Side-chain swaps at a nanobody interface with a DUF2958 protein

An exposed stretch of beta sheet poses a mixed chemical problem: a binder must cover nonpolar side chains while satisfying the backbone groups and charges that lie among them. The site considered here, on the DUF2958 domain-containing protein of Halarsenatibacter silvermanii, consists mostly of such strands, bordered by helices and loops. All structures and outcomes are computed, with binding changes taken from a model's rating of each predicted interface rather than from measurement.

Target sequence: MQLLTGEMRERLPTPEEIREEDDPKALAKFFHPTSGWSWYATAFDPEREIFLGLVDGQFLEYGTFSLAELEKASGALGLGVERDRFFDPLPISKLREKLERGEHV

Starting nanobody: EVQLQESGGGLVQAGGSLRLSCAASGSTISDYDMGWYRQAPGKQREVVAVISFFGYTYYVDSVKGRFTISRDNAKNTVYLQMNSLKPEDTAVYYCNVREHLGSTDSEWGKGTLVTVSS

Predicted starting complex, target first:
Amino acid sequence: MQLLTGEMRERLPTPEEIREEDDPKALAKFFHPTSGWSWYATAFDPEREIFLGLVDGQFLEYGTFSLAELEKASGALGLGVERDRFFDPLPISKLREKLERGEHV
Amino acid sequence: EVQLQESGGGLVQAGGSLRLSCAASGSTISDYDMGWYRQAPGKQREVVAVISFFGYTYYVDSVKGRFTISRDNAKNTVYLQMNSLKPEDTAVYYCNVREHLGSTDSEWGKGTLVTVSS
């Protein structure tokens, strides 16, 4: 599965474009089916191919994550990272509340 | 290989302040996400604050408005300013560096103890 499409590259803002936003929107979700990790992108830096967003993994935290690392995992054994094609964008503050309550997003 | 050394912990009265430092060596931190985490006795390690290499900051709700994370790339150091300390902030505080969140290539410091007495 292609994780970052050409359409997404055009729609995702850069980290600089959202620098002044207090509560940016999560615009894409990736997940690893067997580990339970999820990644929620608010921005993408095309030069470094790094996302900015919320990561629900060992901790729930906002920071950066690499396109290359997500793609490497998705191609390894057919059990890699997938893009949630049914993800509805929402503000990070709301997303964090749902995740802390264990709600599906 | 990055090595991390925390300092600035100690005993402080409730309502007091401490500034933690995390000095990195072996590599520059300018392209890395860095964070502070804490572990109280008998509890799991939890995130306190993260600063991305883009400069974005994240705080757990219990410390928002009281704690400030910052970085000085020229000094290869990350800081945690802790104000209005509460007994519930008592923990070993750990610094962590990683290229990205979710990366398995991360390094932890050895920790610095913060004790907040009532």

Numbering is sequential along each chain and follows no antibody scheme. Initially, the binder's CDR2 reaches from target P15 across Y62 to R96, CDR1 and CDR3 meet target T64, and the framework covers target F59. Each mutant is made from and compared with the incumbent, the best design so far.

The first mutant is S52->H/Y56->I, in CDR2. Binder S52 only grazes target L52 and T64, while Y56 rests against target R19, L52 and Y62 and hydrogen-bonds to the P15 backbone. The pair is predicted to weaken binding greatly, and the model cannot place the mutant reliably. Isoleucine lacks the reach and hydroxyl of tyrosine, and histidine may crowd its neighbors, so either could be responsible.

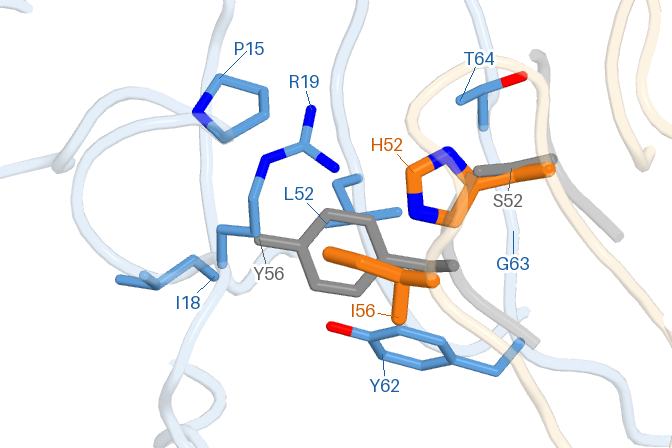
Binder S52->H/Y56->I near target P15, R19, L52, Y62 and T64, with old side chains gray, new ones orange and target residues blue. In every panel, a dashed line is a polar contact in that particular model; a bond that most other predictions lack is treated as absent in the text.

F54->N/Y56->D replaces the same tyrosine together with binder F54, which lies against target P15, D45, I50 and T64. This mutant is far inferior by the score and has no dependable docking geometry. Two short polar side chains probably leave uncovered the nonpolar surface that the rings shield.

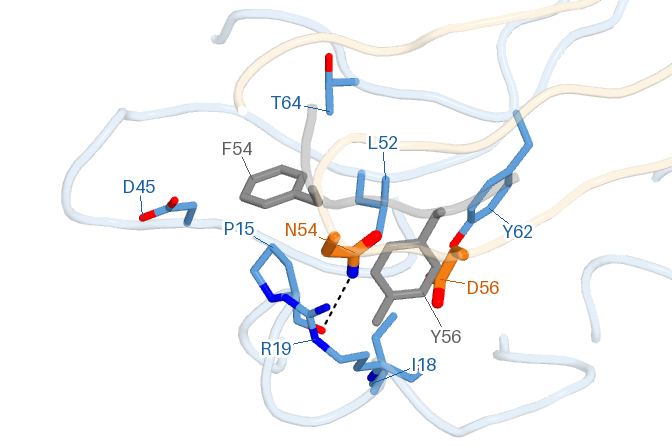
Binder F54->N/Y56->D beside target P15, R19, D45, L52, Y62 and T64.

In D33->Q/L101->P, both swaps concern partners of target T64. Binder D33 hydrogen-bonds to its side chain and backbone, while L101 pairs with it backbone to backbone and also touches target V55 and E61 through G63. Predicted binding falls sharply, leaving the complex uncertain. Proline has no amide hydrogen and may disrupt the backbone pairing, although a contribution from glutamine cannot be excluded.

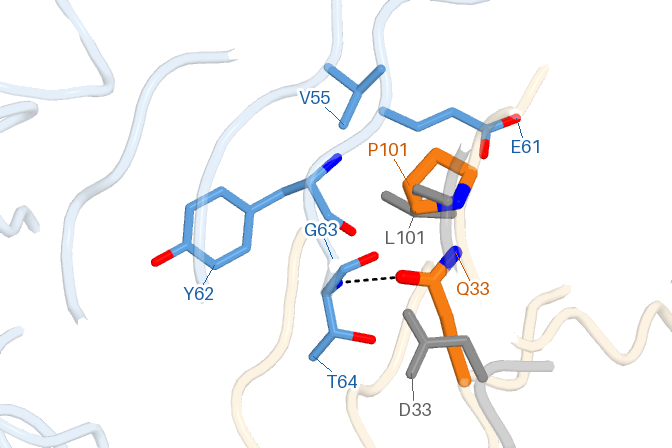
Binder D33->Q/L101->P against target V55 and E61 through T64.

V50->E/Y58->L alters binder V50, in marginal contact with target E61 and Y62, and Y58, which touches target E61, Y62 and R96 and hydrogen-bonds to the L60 backbone. It underperforms badly in silico, so the starting design remains the incumbent. No trustworthy arrangement emerges, but repulsion between the new carboxylate and target E61 is a plausible cause.

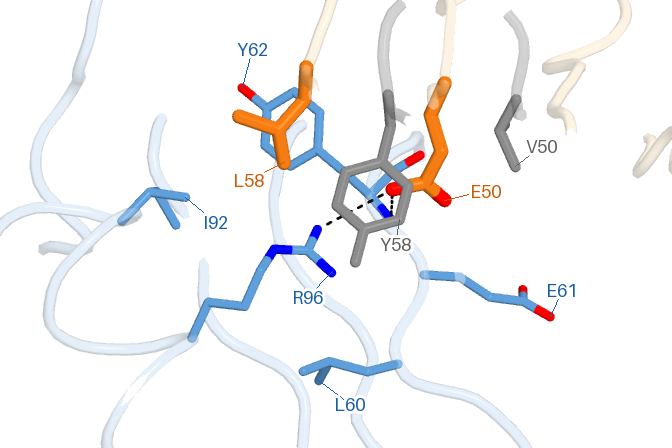
Binder V50->E/Y58->L with target L60, E61, Y62, I92 and R96.

V50->T/R98->L changes that valine again, along with binder R98 in CDR3, which forms a salt bridge with target E61. The combination is predicted to strengthen binding and becomes the incumbent. Binder T50 hydrogen-bonds to the backbone of target Y62, and L98 rests against target E61. Elsewhere, binder H100 gains hydrogen bonds to target W39 and T64, while binder D61 loses its salt bridge with target R96. Threonine adds a hydroxyl at nearly the size of valine, which may suit an exposed strand, though neither swap is tested alone.

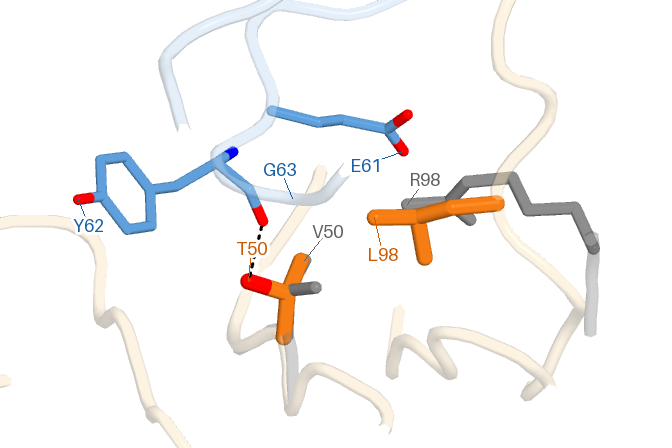
Binder V50->T/R98->L near target E61, Y62 and G63, with the old binder superposed on the new pose.

The next mutant is F54->Y/Y58->D/L101->V. In the incumbent, binder F54 touches target P15, D45, R48 and T64; Y58 contacts target Y62 and I92 and hydrogen-bonds to R96; and L101 now lies by target W39 and E69. The mutant is superior by the score, and all three swaps are kept. Binder Y54 adds a hydrogen bond to target D45, D58 forms a salt bridge with target R96, and V101 touches target E69. Better pairing with the charges around the site may explain the gain, but the credit cannot be divided.

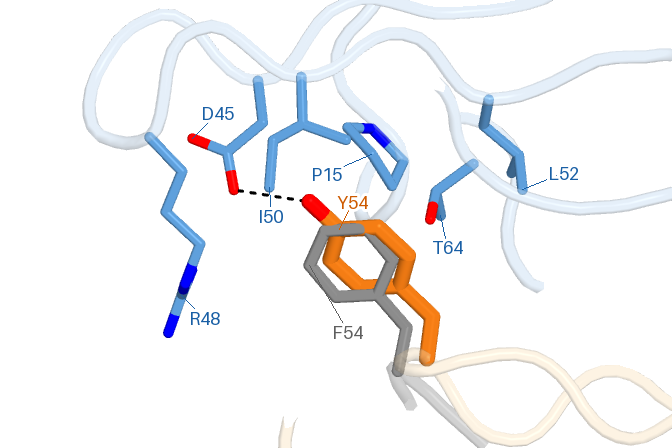
Binder F54->Y among target P15, D45, R48, I50, L52 and T64.

F53->V/Y54->S/G102->R replaces that new tyrosine, binder F53, which leans on target R48, and binder G102, which brushes target W37. Modelled binding is much weaker, with no well-defined complex. Serine is probably too short to cover target P15 and reach D45, and arginine in place of glycine could also strain CDR3.

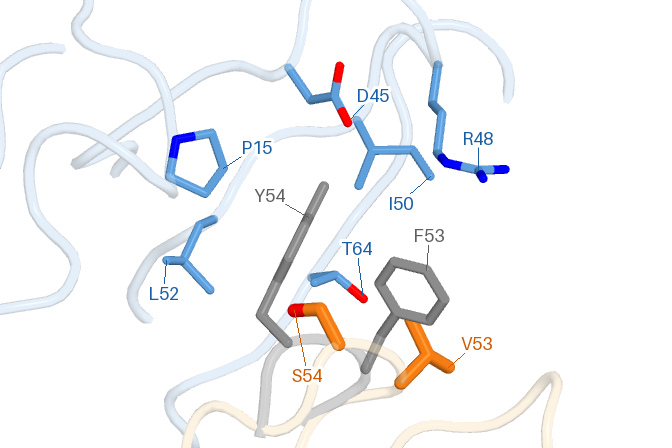
Binder F53->V/Y54->S facing target P15, D45, R48, I50, L52 and T64.

D33->R/D58->N exchanges two binder aspartates, the first hydrogen-bonded to target T64 and the second paired with target R96. It outperforms the incumbent in silico and takes its place. The nanobody shifts: R33 forms a salt bridge with target E61, and N58 contacts target F59, E61 and Y62, hydrogen-bonding to the Y62 backbone. Binder T50 picks up target F59 and E61 as framework Y37 lets go of them. The added positive charge may suit the surroundings of target E61, and the amide may suit the strand, but their effects are entangled with the movement.

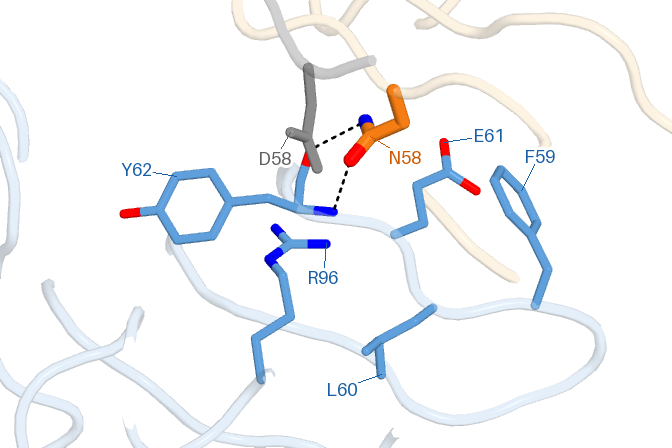
Binder D58->N alongside target F59, L60, E61, Y62 and R96.

The single swap Y56->W enlarges the binder ring that now sits on target L52 and Y62. A large loss of binding is predicted. Tryptophan keeps the contact with target Y62 but loses L52, suggesting that this position needs a particular shape and that aromatic character alone is insufficient.

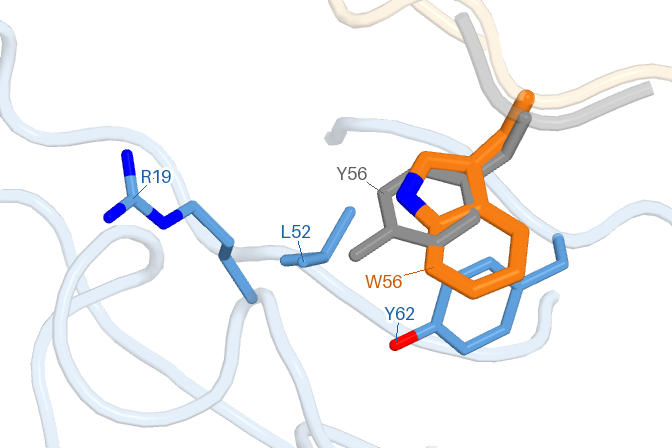
Binder Y56->W next to target R19, L52 and Y62.

F53->L/Y56->R changes the same tyrosine and binder F53, which at this stage touches target R48, I50 and T64. By the score it is far inferior, and its placement is unreliable. Arginine may be a poor cover for target L52 and Y62, although this mutant alone cannot separate the two swaps.

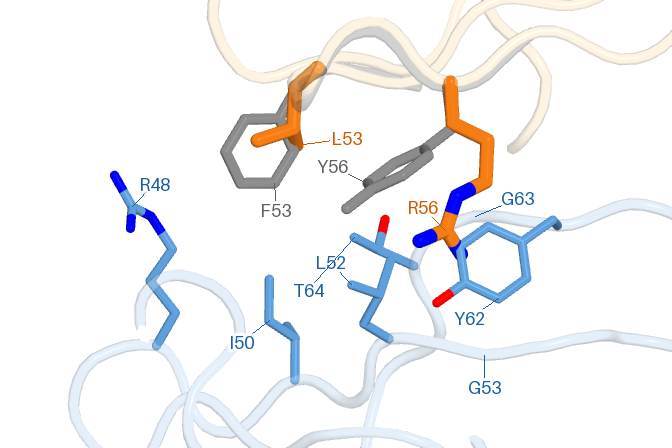
Binder F53->L/Y56->R, overlaid on the earlier pose, with target R48, I50, L52, Y62 and T64.

S103->T adds a methyl group to a CDR3 serine that hydrogen-bonds to target E69. The mutant underperforms in silico, and serine stays. Threonine still touches target E69 but loses the hydrogen bond, perhaps because branching turns its hydroxyl away.

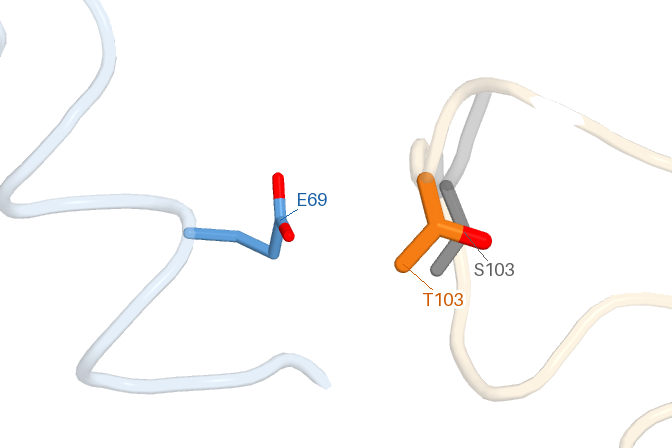
Binder S103->T beside target E69.

F53->L, on its own, replaces the binder ring lying against target R48, I50 and T64. This swap is predicted to strengthen binding and is carried forward. Leucine retains only the contact with target T64, but binder D31 gains a salt bridge with target R48 and binder Y54 reaches target I50. The smaller side chain seems to make room for its neighbors. The result also points to Y56->R as the damaging part of the earlier pair.

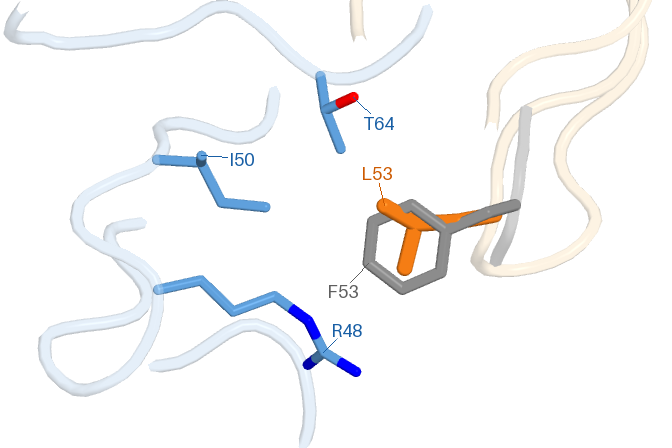
Binder F53->L near target R48, I50 and T64.

Y56->A/V101->P involves two loops. Binder Y56 covers target L52 and Y62, while V101 now touches target V55, E61 and G63 and shares a backbone hydrogen bond with T64. Computed binding drops steeply, and the model settles on no convincing complex. Loss of the ring and loss of the backbone amide hydrogen are both credible causes.

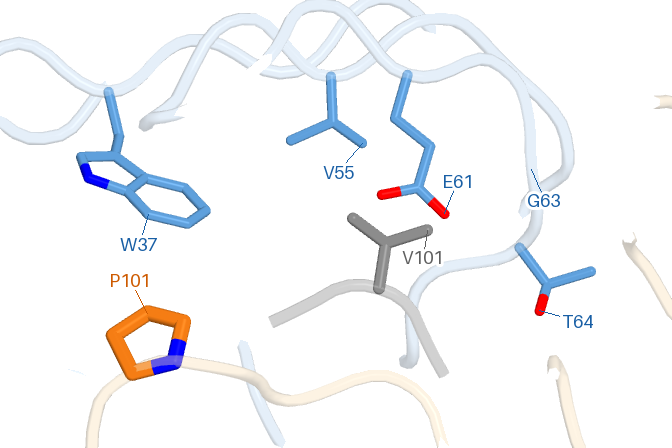
Binder V101->P, superposed on the earlier pose, with target W37, V55, E61, G63 and T64.

In R33->S/N58->Y/H100->Y, the outgoing binder residues are R33, paired with target E61; N58, bonded to the target Y62 backbone; and H100, which contacts target I50, F65 and S66 and hydrogen-bonds to T64. The mutant falls far below the incumbent in silico. Its contacts cannot be assigned with confidence, but it may give up several polar links to the strand while adding rings that the shifted interface cannot accommodate.

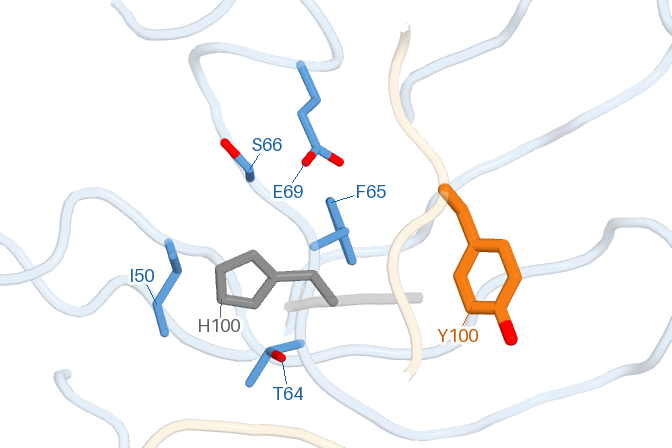
Binder H100->Y, laid onto the earlier pose, near target I50, T64, F65, S66 and E69.

Y56->S/S103->R substitutes the binder tyrosine on target L52 and Y62 and the serine bonded to target E69. It is predicted to weaken binding severely and yields no reliable structure of the complex. Arginine could in principle pair with target E69, but any such benefit is apparently outweighed by its bulk or by the missing ring.

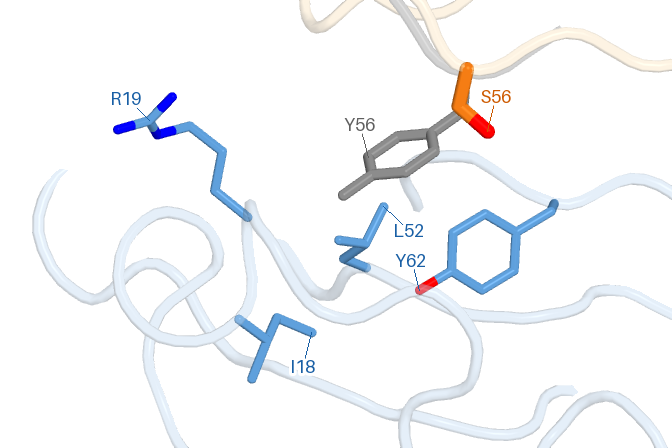
Binder Y56->S, overlaid on the earlier pose, with target I18, R19, L52 and Y62.

R33->K/G102->T/S103->I changes binder R33, the partner of target E61; G102, which skims target W37 and E69; and S103, bonded to target E69. The result is greatly inferior by the score, and the incumbent stands. With the docking uncertain, the reasons are conjecture: isoleucine cannot replace the serine hydrogen bond, threonine may restrict the loop, and lysine keeps the charge of arginine without its geometry.

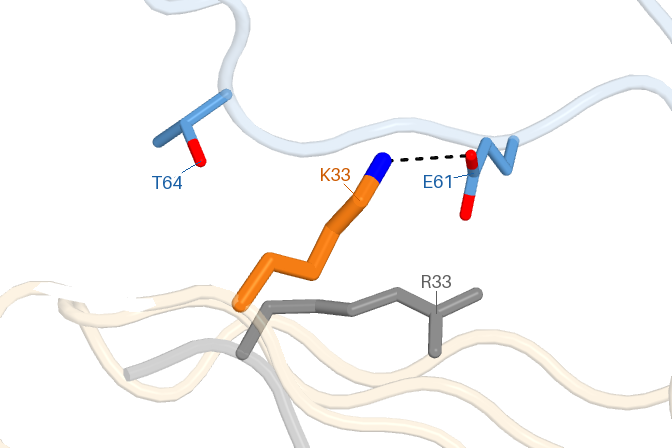
Binder R33->K with target E61 and T64.

The best design overall carries D33->R/V50->T/F53->L/F54->Y/Y58->N/R98->L/L101->V. It far outperforms the starting nanobody in silico, and its interface is predicted with confidence.

Final nanobody: EVQLQESGGGLVQAGGSLRLSCAASGSTISDYRMGWYRQAPGKQREVVATISLYGYTNYVDSVKGRFTISRDNAKNTVYLQMNSLKPEDTAVYYCNVLEHVGSTDSEWGKGTLVTVSS

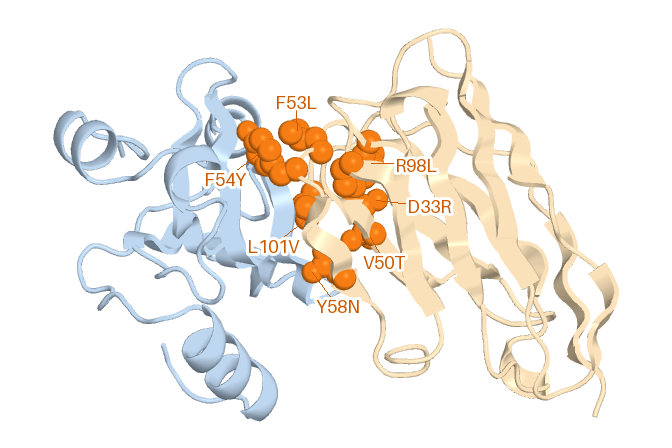
The whole final complex, with the target pale blue, the binder pale orange and side chains that differ from the start as orange spheres.

The predictions favor a binder that follows the target strand from E61 to S66 with well-placed hydrogen bonds. Binder N58 offers an amide to the target Y62 backbone, H100 and the backbone of V101 engage target T64, and R33 and the small hydroxyl-bearing T50 meet target E61. Beside the strand, the favored side chains are tyrosine at binder 56 over target L52 and Y62, tyrosine at 54 spanning target P15, I50 and D45, and leucine rather than phenylalanine at 53. At the margins, binder D31 pairs with target R48 and binder S103 with target E69. Only the preferences at binder 53, 56 and 103 rest on single swaps; the others are inferred from combinations and contacts.

The predictions argue most consistently against replacing binder Y56, since every mutant lacking it fares far worse. They also disfavor giving up the hydrogen bond of binder S103 and, with less certainty, proline at binder 101, an acid at 50, a short polar residue at 54 and added bulk at 100 or 102.